Substitutions in a minibinder against an Actinomycetes CarD-like/TRCF RNAP-interacting domain-containing protein

Target sequence: MQFTTGKLVIHPHHGPATVQETITRTVGGVEREYVSLLVHRSDLTVSVPADTAEEVGIRAPLSVEQLQEIVEILQAPSLPFEKQWSRRMKDQQERLLLGDLKVTAGVVRDLQRRELDGGLSPAEKDLFKKACGPLLGEFVEALGMTDESAEELLVTAVSGQDVTLPPDLARAS

Starting binder sequence: LKEELFELKHESDDAFLGILREIRALIEKSKSKKTKKRLERLGAKVYKEMIKVNVAFEKLIQEQ

The predicted pose of the binder on its target:
Amino acid sequence: MQFTTGKLVIHPHHGPATVQETITRTVGGVEREYVSLLVHRSDLTVSVPADTAEEVGIRAPLSVEQLQEIVEILQAPSLPFEKQWSRRMKDQQERLLLGDLKVTAGVVRDLQRRELDGGLSPAEKDLFKKACGPLLGEFVEALGMTDESAEELLVTAVSGQDVTLPPDLARAS
Amino acid sequence: LKEELFELKHESDDAFLGILREIRALIEKSKSKKTKKRLERLGAKVYKEMIKVNVAFEKLIQEQ
């Protein structure tokens, strides 16, 4: 990944950020390139080494095509229901731990359908909240949607209805 | 102090990344699906701890 000034990236904790500059610093007698990121939600500037930034988790926002894949997952039939409570909770927790938005979308889909059908346990409600944030955040930041529009998109997709995505904002960064 | 914290933060990240690379190598060597799944889970936990530590350093650096 190239870190060009003005590029939109996603920080694994802070979320969307804009590349400000690349600077060379000497640390322990060794020169290393650092990328300065301005976090959108705060005045925080975070510096990361350019050579390890991707391993730390810095990435480009998802493309419209990738977000369409997420929508298709939200529209797809639910995974087979695991009847044993402890196995189901462990499986859902492990899926969310991976940090993969496609996997997360499946968990969100299945939990939302269960909430509508008969409600979620307190533990399931907690997982649902933890899963929704990253997913909705990606739609909001990559496509320039409002929080309300992203939530509406989620509900519409999970119901199996067609969804039209707005234009990809990644080109505007 | 700010400079020392900056250096320690990145040393910490590099150490965590080294461990993560070793876990990935073990996953590739493993012939057992059960062991691979356990190693993937361990790698995800180590990664989350790296992020938590990184953020804690960022907060201390910002306070300086």

The 64-residue binder meets the target with two helices. Helix 1 crosses target strand residues, including R25, R32, Y34 and P49, and reaches the target's E55. Helix 2 runs from the target's helical E94 and L97, past V56, to the loop bearing P12, H13 and H14. All structures and effects described here are computed by structure prediction, not measured. Each variant is compared with the template, the best design up to that point.

N54→A, in binder helix 2, is predicted to boost binding. Neither side chain makes a stable contact with the target, and elsewhere binder K45 loses its contact with target L97, so the contacts do not explain the gain. Alanine's greater helix propensity may contribute. This variant becomes the template.

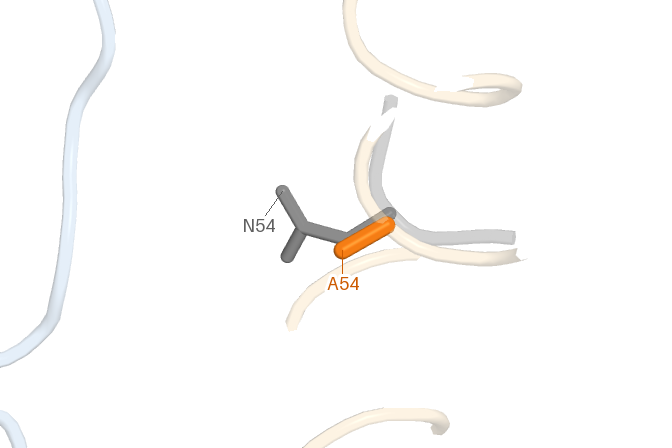
N54→A, with no target residue near enough to draw; close-ups show the old side chain in gray, the new one in orange and target residues in blue. Here and below, any dashes link polar atoms that lie close in one sampled model; the text follows the consensus of the predictions, so the two can differ.

With I51→Y in helix 2, predicted affinity falls sharply. The isoleucine rests against target H13, whereas the tyrosine variant cannot be placed reliably on the target. The space beside this loop may be too small for an aromatic ring, and I51 is kept.

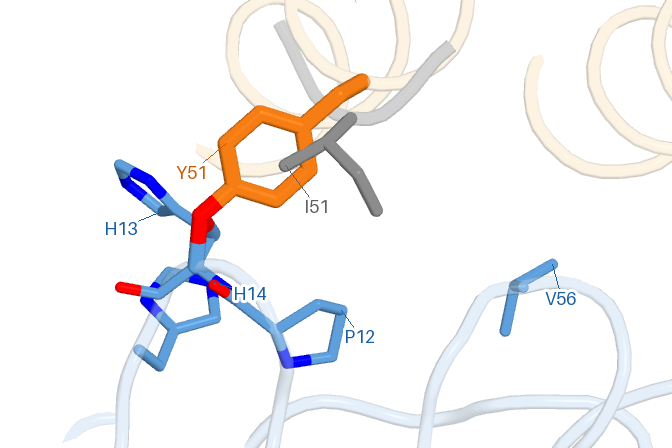
I51→Y, with target P12, H13, H14 and V56.

In helix 1, H10→F is predicted to diminish binding greatly. The histidine lies against target Y34, V48 and P49, but no dependable binding mode emerges with phenylalanine. A bulky side chain with no polar atoms seems ill suited to this strand surface. The template is unchanged.

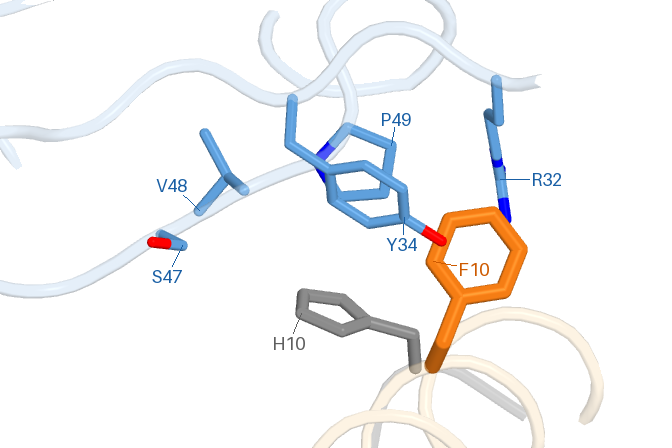
H10→F overlaid on the template's pose, with target R32, Y34, S47, V48 and P49.

When E22→A in helix 1 and R41→I in helix 2 are made together, predicted affinity rises. Binder position 22 has no persistent target contact before or after. At position 41, a salt bridge to target E94 gives way to packing against E94 and L98. Binder A44 also gains contact with target L98, and binder K45 regains target L97. Better packing on these leucines is a plausible cause, although neither substitution is tested alone. Both enter the template.

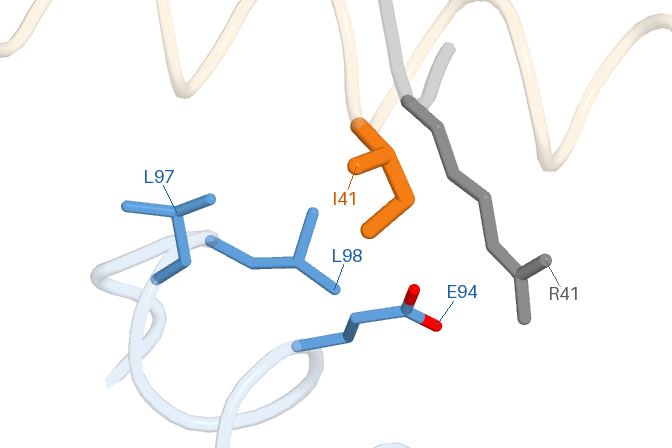
R41→I, with target E94, L97 and L98.

L17→R in helix 1 brings a steep fall in predicted affinity. The leucine sits against target T52 and E55, and with arginine the binder's position becomes uncertain. Although E55 offers an opposite charge, this spot appears to need compact nonpolar packing, so L17 stays.

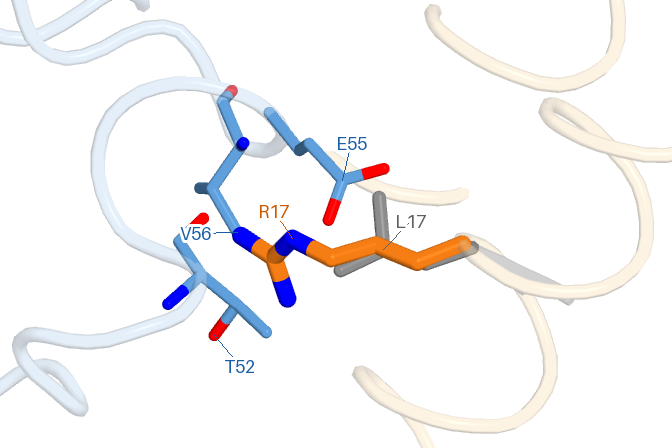
L17→R overlaid on the template's pose, with target T52, E55 and V56.

V55→L in helix 2 is predicted to diminish binding. Leucine still contacts target H13, as valine does, but binder I51 loses target P12 and H13, and binder A44 loses target L98. The longer side chain may nudge the helix away from its other partners. It is not adopted.

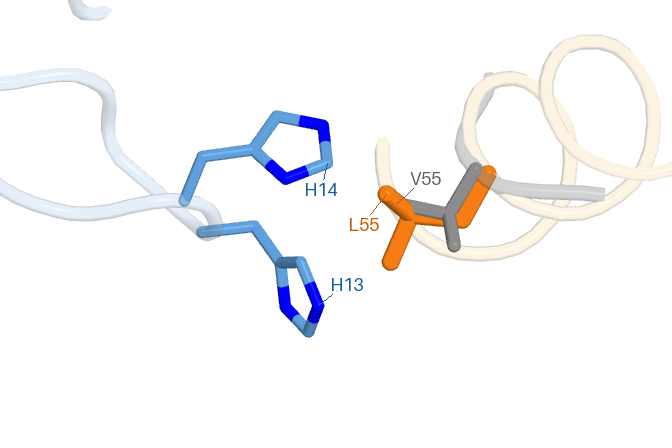
V55→L, with target H13 and H14.

For V55→N, predicted affinity falls far below the template's. Valine's packing against target H13 is replaced by a complex too uncertain to interpret. Asparagine is close to valine in size, which suggests that shape or nonpolar character also matters here. V55 is retained.

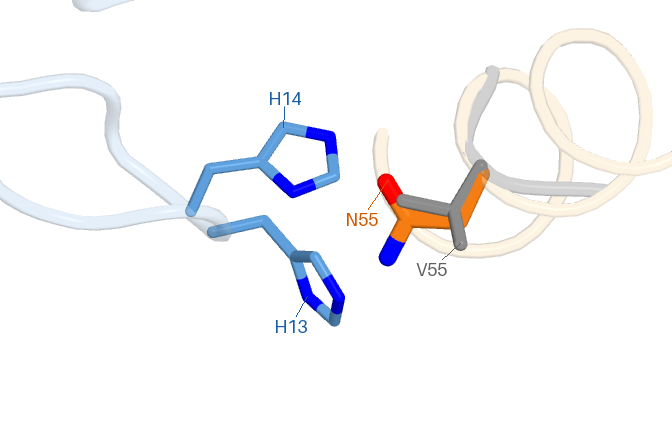
V55→N overlaid on the template's pose, with target H13 and H14.

The helix 1 substitution R24→S is predicted to diminish binding. Arginine forms a salt bridge with target E55, while the short serine finds no lasting partner. The ion pair seems useful even though binder R21 also pairs with that glutamate, and the template keeps R24.

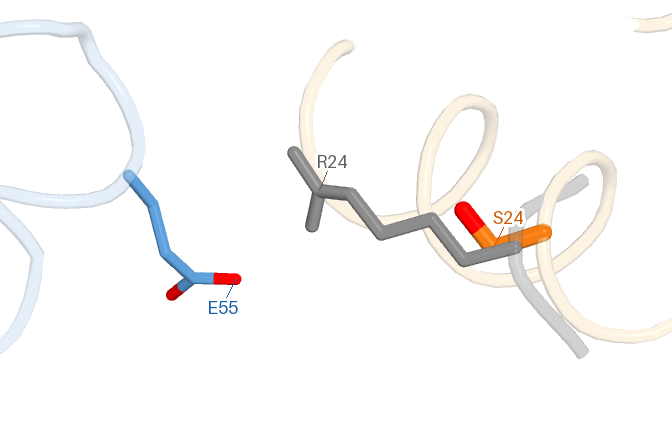
R24→S, with target E55.

With I51→G, predicted affinity falls. Isoleucine fits against target P12 and H13 in the current template, whereas glycine only grazes H13. Lost packing and a more flexible helix are both likely costs. Together with the tyrosine variant, this points to a medium-sized nonpolar side chain, and I51 remains.

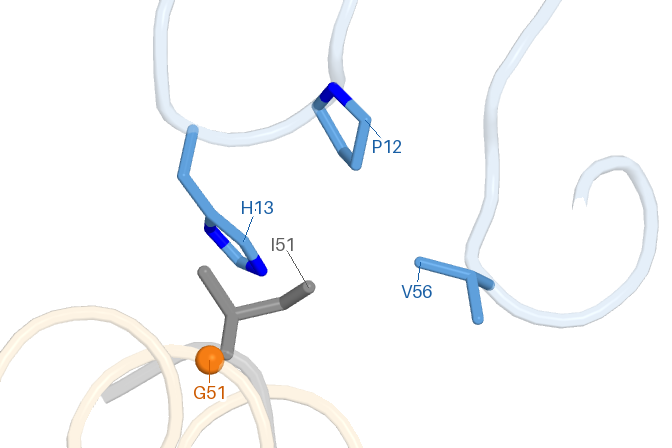
I51→G, with target P12, H13 and V56.

Near the end of helix 2, E58→I is predicted to diminish binding severely. Glutamate hydrogen-bonds to target H14 and leans on target V46, while the isoleucine variant has no well-defined placement. Isoleucine cannot supply that hydrogen bond, which may explain the loss. The substitution is dropped.

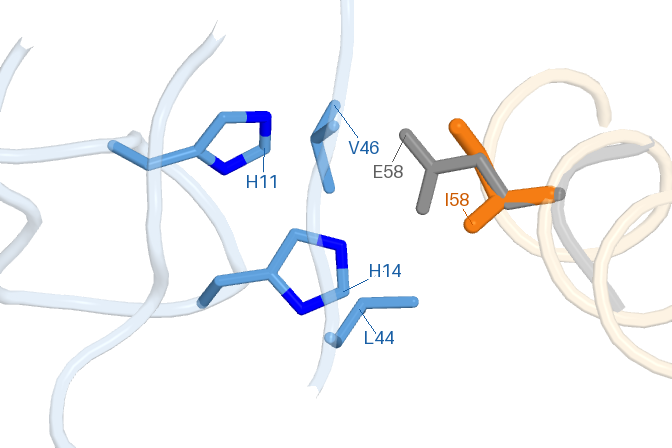
E58→I overlaid on the template's pose, with target H11, H14, L44 and V46.

E58→L gives another large fall in predicted affinity, again without a reliable bound arrangement. Leucine suits helices better than isoleucine, so the missing polar link to target H14 is a likelier shared cause than helix propensity. The template stands.

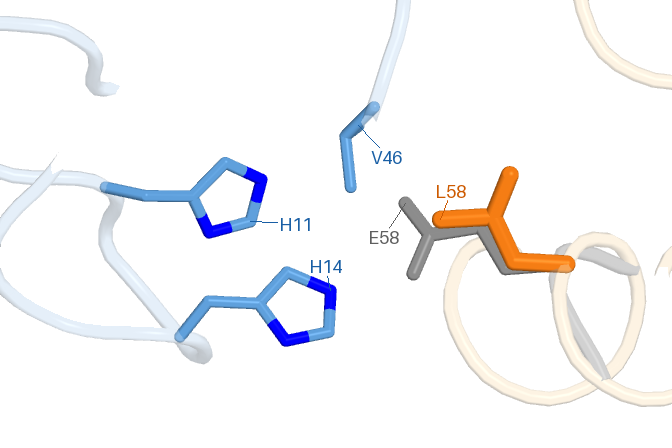
E58→L overlaid on the template's pose, with target H11, H14 and V46.

The helix 2 pair K48→M and V55→S is predicted to diminish binding greatly. Lysine 48 lies along target L97, which methionine scarcely reaches. Serine 55 keeps valine's contact with target H13 and adds a hydrogen bond to it, so an extra bond does not guarantee a better design. The loss cannot be assigned to either substitution alone, and neither is carried forward.

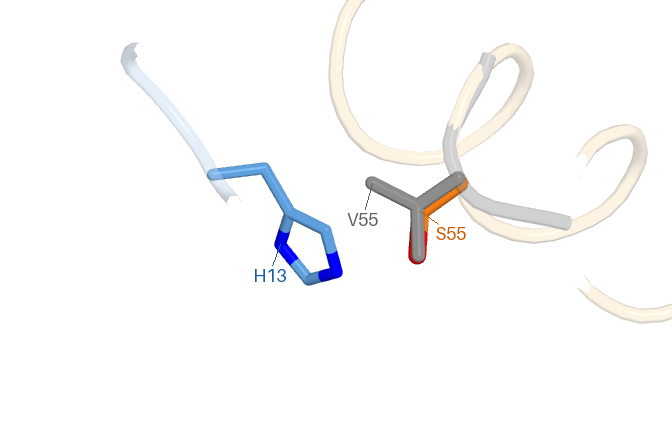
V55→S, with target H13.

After D14→W in helix 1, predicted affinity falls steeply. Aspartate makes a salt bridge with target R32, and the tryptophan variant yields no trustworthy complex. Removing the charge, adding a large ring, or both may be responsible. D14 is kept.

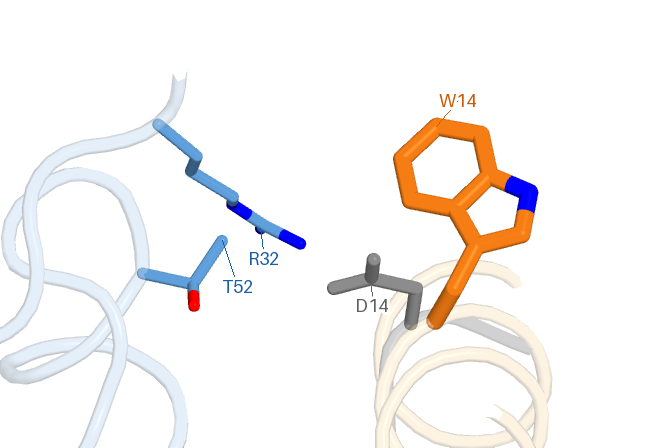
D14→W overlaid on the template's pose, with target R32 and T52.

H10→T is predicted to boost binding. Histidine's packing against target Y34 and P49 is exchanged for a hydrogen bond from threonine to Y34. Given the phenylalanine result, this position appears to favor a small hydrogen-bonding side chain over a ring. T10 joins the template.

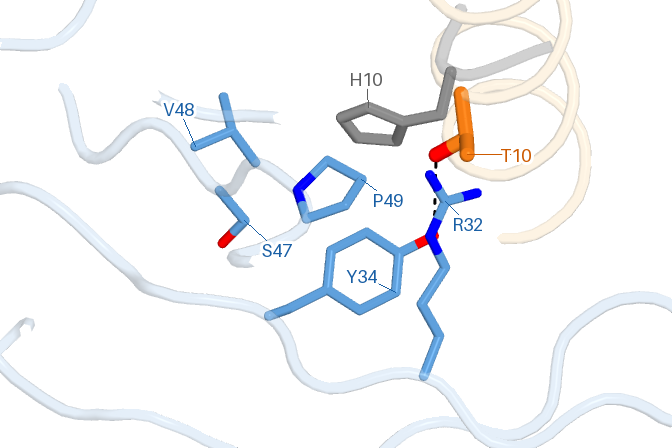
H10→T, with target R32, Y34, S47, V48 and P49.

With M50→R in helix 2, predicted affinity falls by a wide margin. Arginine preserves methionine's packing against target V56 and adds a hydrogen bond to its backbone, but binder I51 loses contact with target P12. Placing a charge in this nonpolar patch and disturbing a neighbor may cost more than the bond returns. M50 stays.

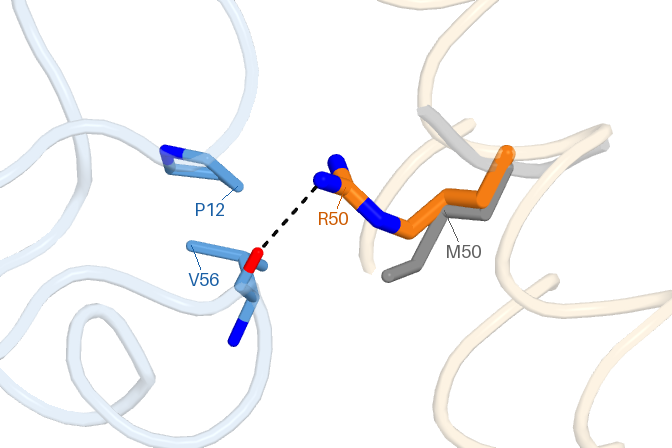
M50→R, with target P12 and V56.

E58→N is predicted to diminish binding greatly. The template's glutamate engages target H14 and V46, whereas this variant cannot be positioned with confidence and is set aside. Asparagine can form hydrogen bonds, so polarity alone seems insufficient. Like isoleucine and leucine, it lacks glutamate's reach and negative charge.

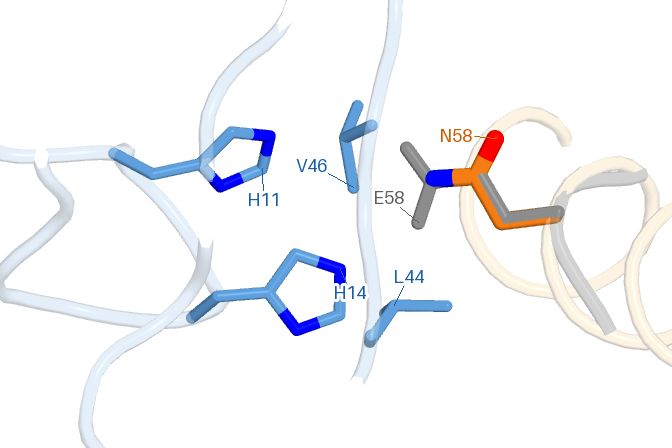
E58→N overlaid on the template's pose, with target H11, H14, L44 and V46.

The best design overall carries H10→T, E22→A, R41→I and N54→A. Its predicted affinity is far above that of the starting binder, and its interface is modelled with confidence.

Final binder sequence: LKEELFELKTESDDAFLGILRAIRALIEKSKSKKTKKRLEILGAKVYKEMIKVAVAFEKLIQEQ

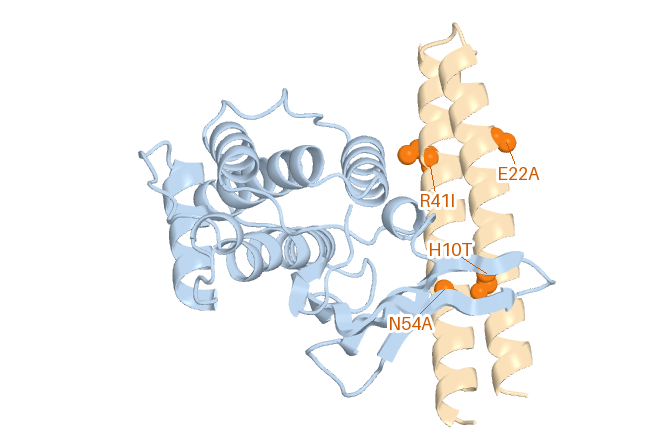
The whole final complex, with the target in pale blue, the binder in pale orange and side chains that differ from the start as orange spheres.

Along binder helix 1, the predictions favor complementary charges around a nonpolar contact. D14 pairs with target R32, R24 pairs with target E55, and L17 between them covers target T52, E55 and V56. A small hydroxyl-bearing residue at position 10 suits target Y34. Binder E3, F6, E7 and R21 also make contacts, as do K37, A44, K45, Y47 and Q62 on helix 2, but their preferences are untested.

Along helix 2, the predictions favor closely fitted nonpolar side chains: M50 against target V56, I51 against target P12 and H13, and V55 against target H13. They also favor glutamate at position 58 to reach target H14, and alanine at position 54 despite its lack of a stable contact. Binder I41 near target E94, binder K48 along target L97 and A22 in helix 1 are supported only by paired substitutions. The changes to avoid are bulky hydrophobic rings at binder positions 10, 14 and 51, arginine at 17 or 50, glycine at 51, a longer or polar side chain at 55, and removal of the charged residues at 14, 24 and 58.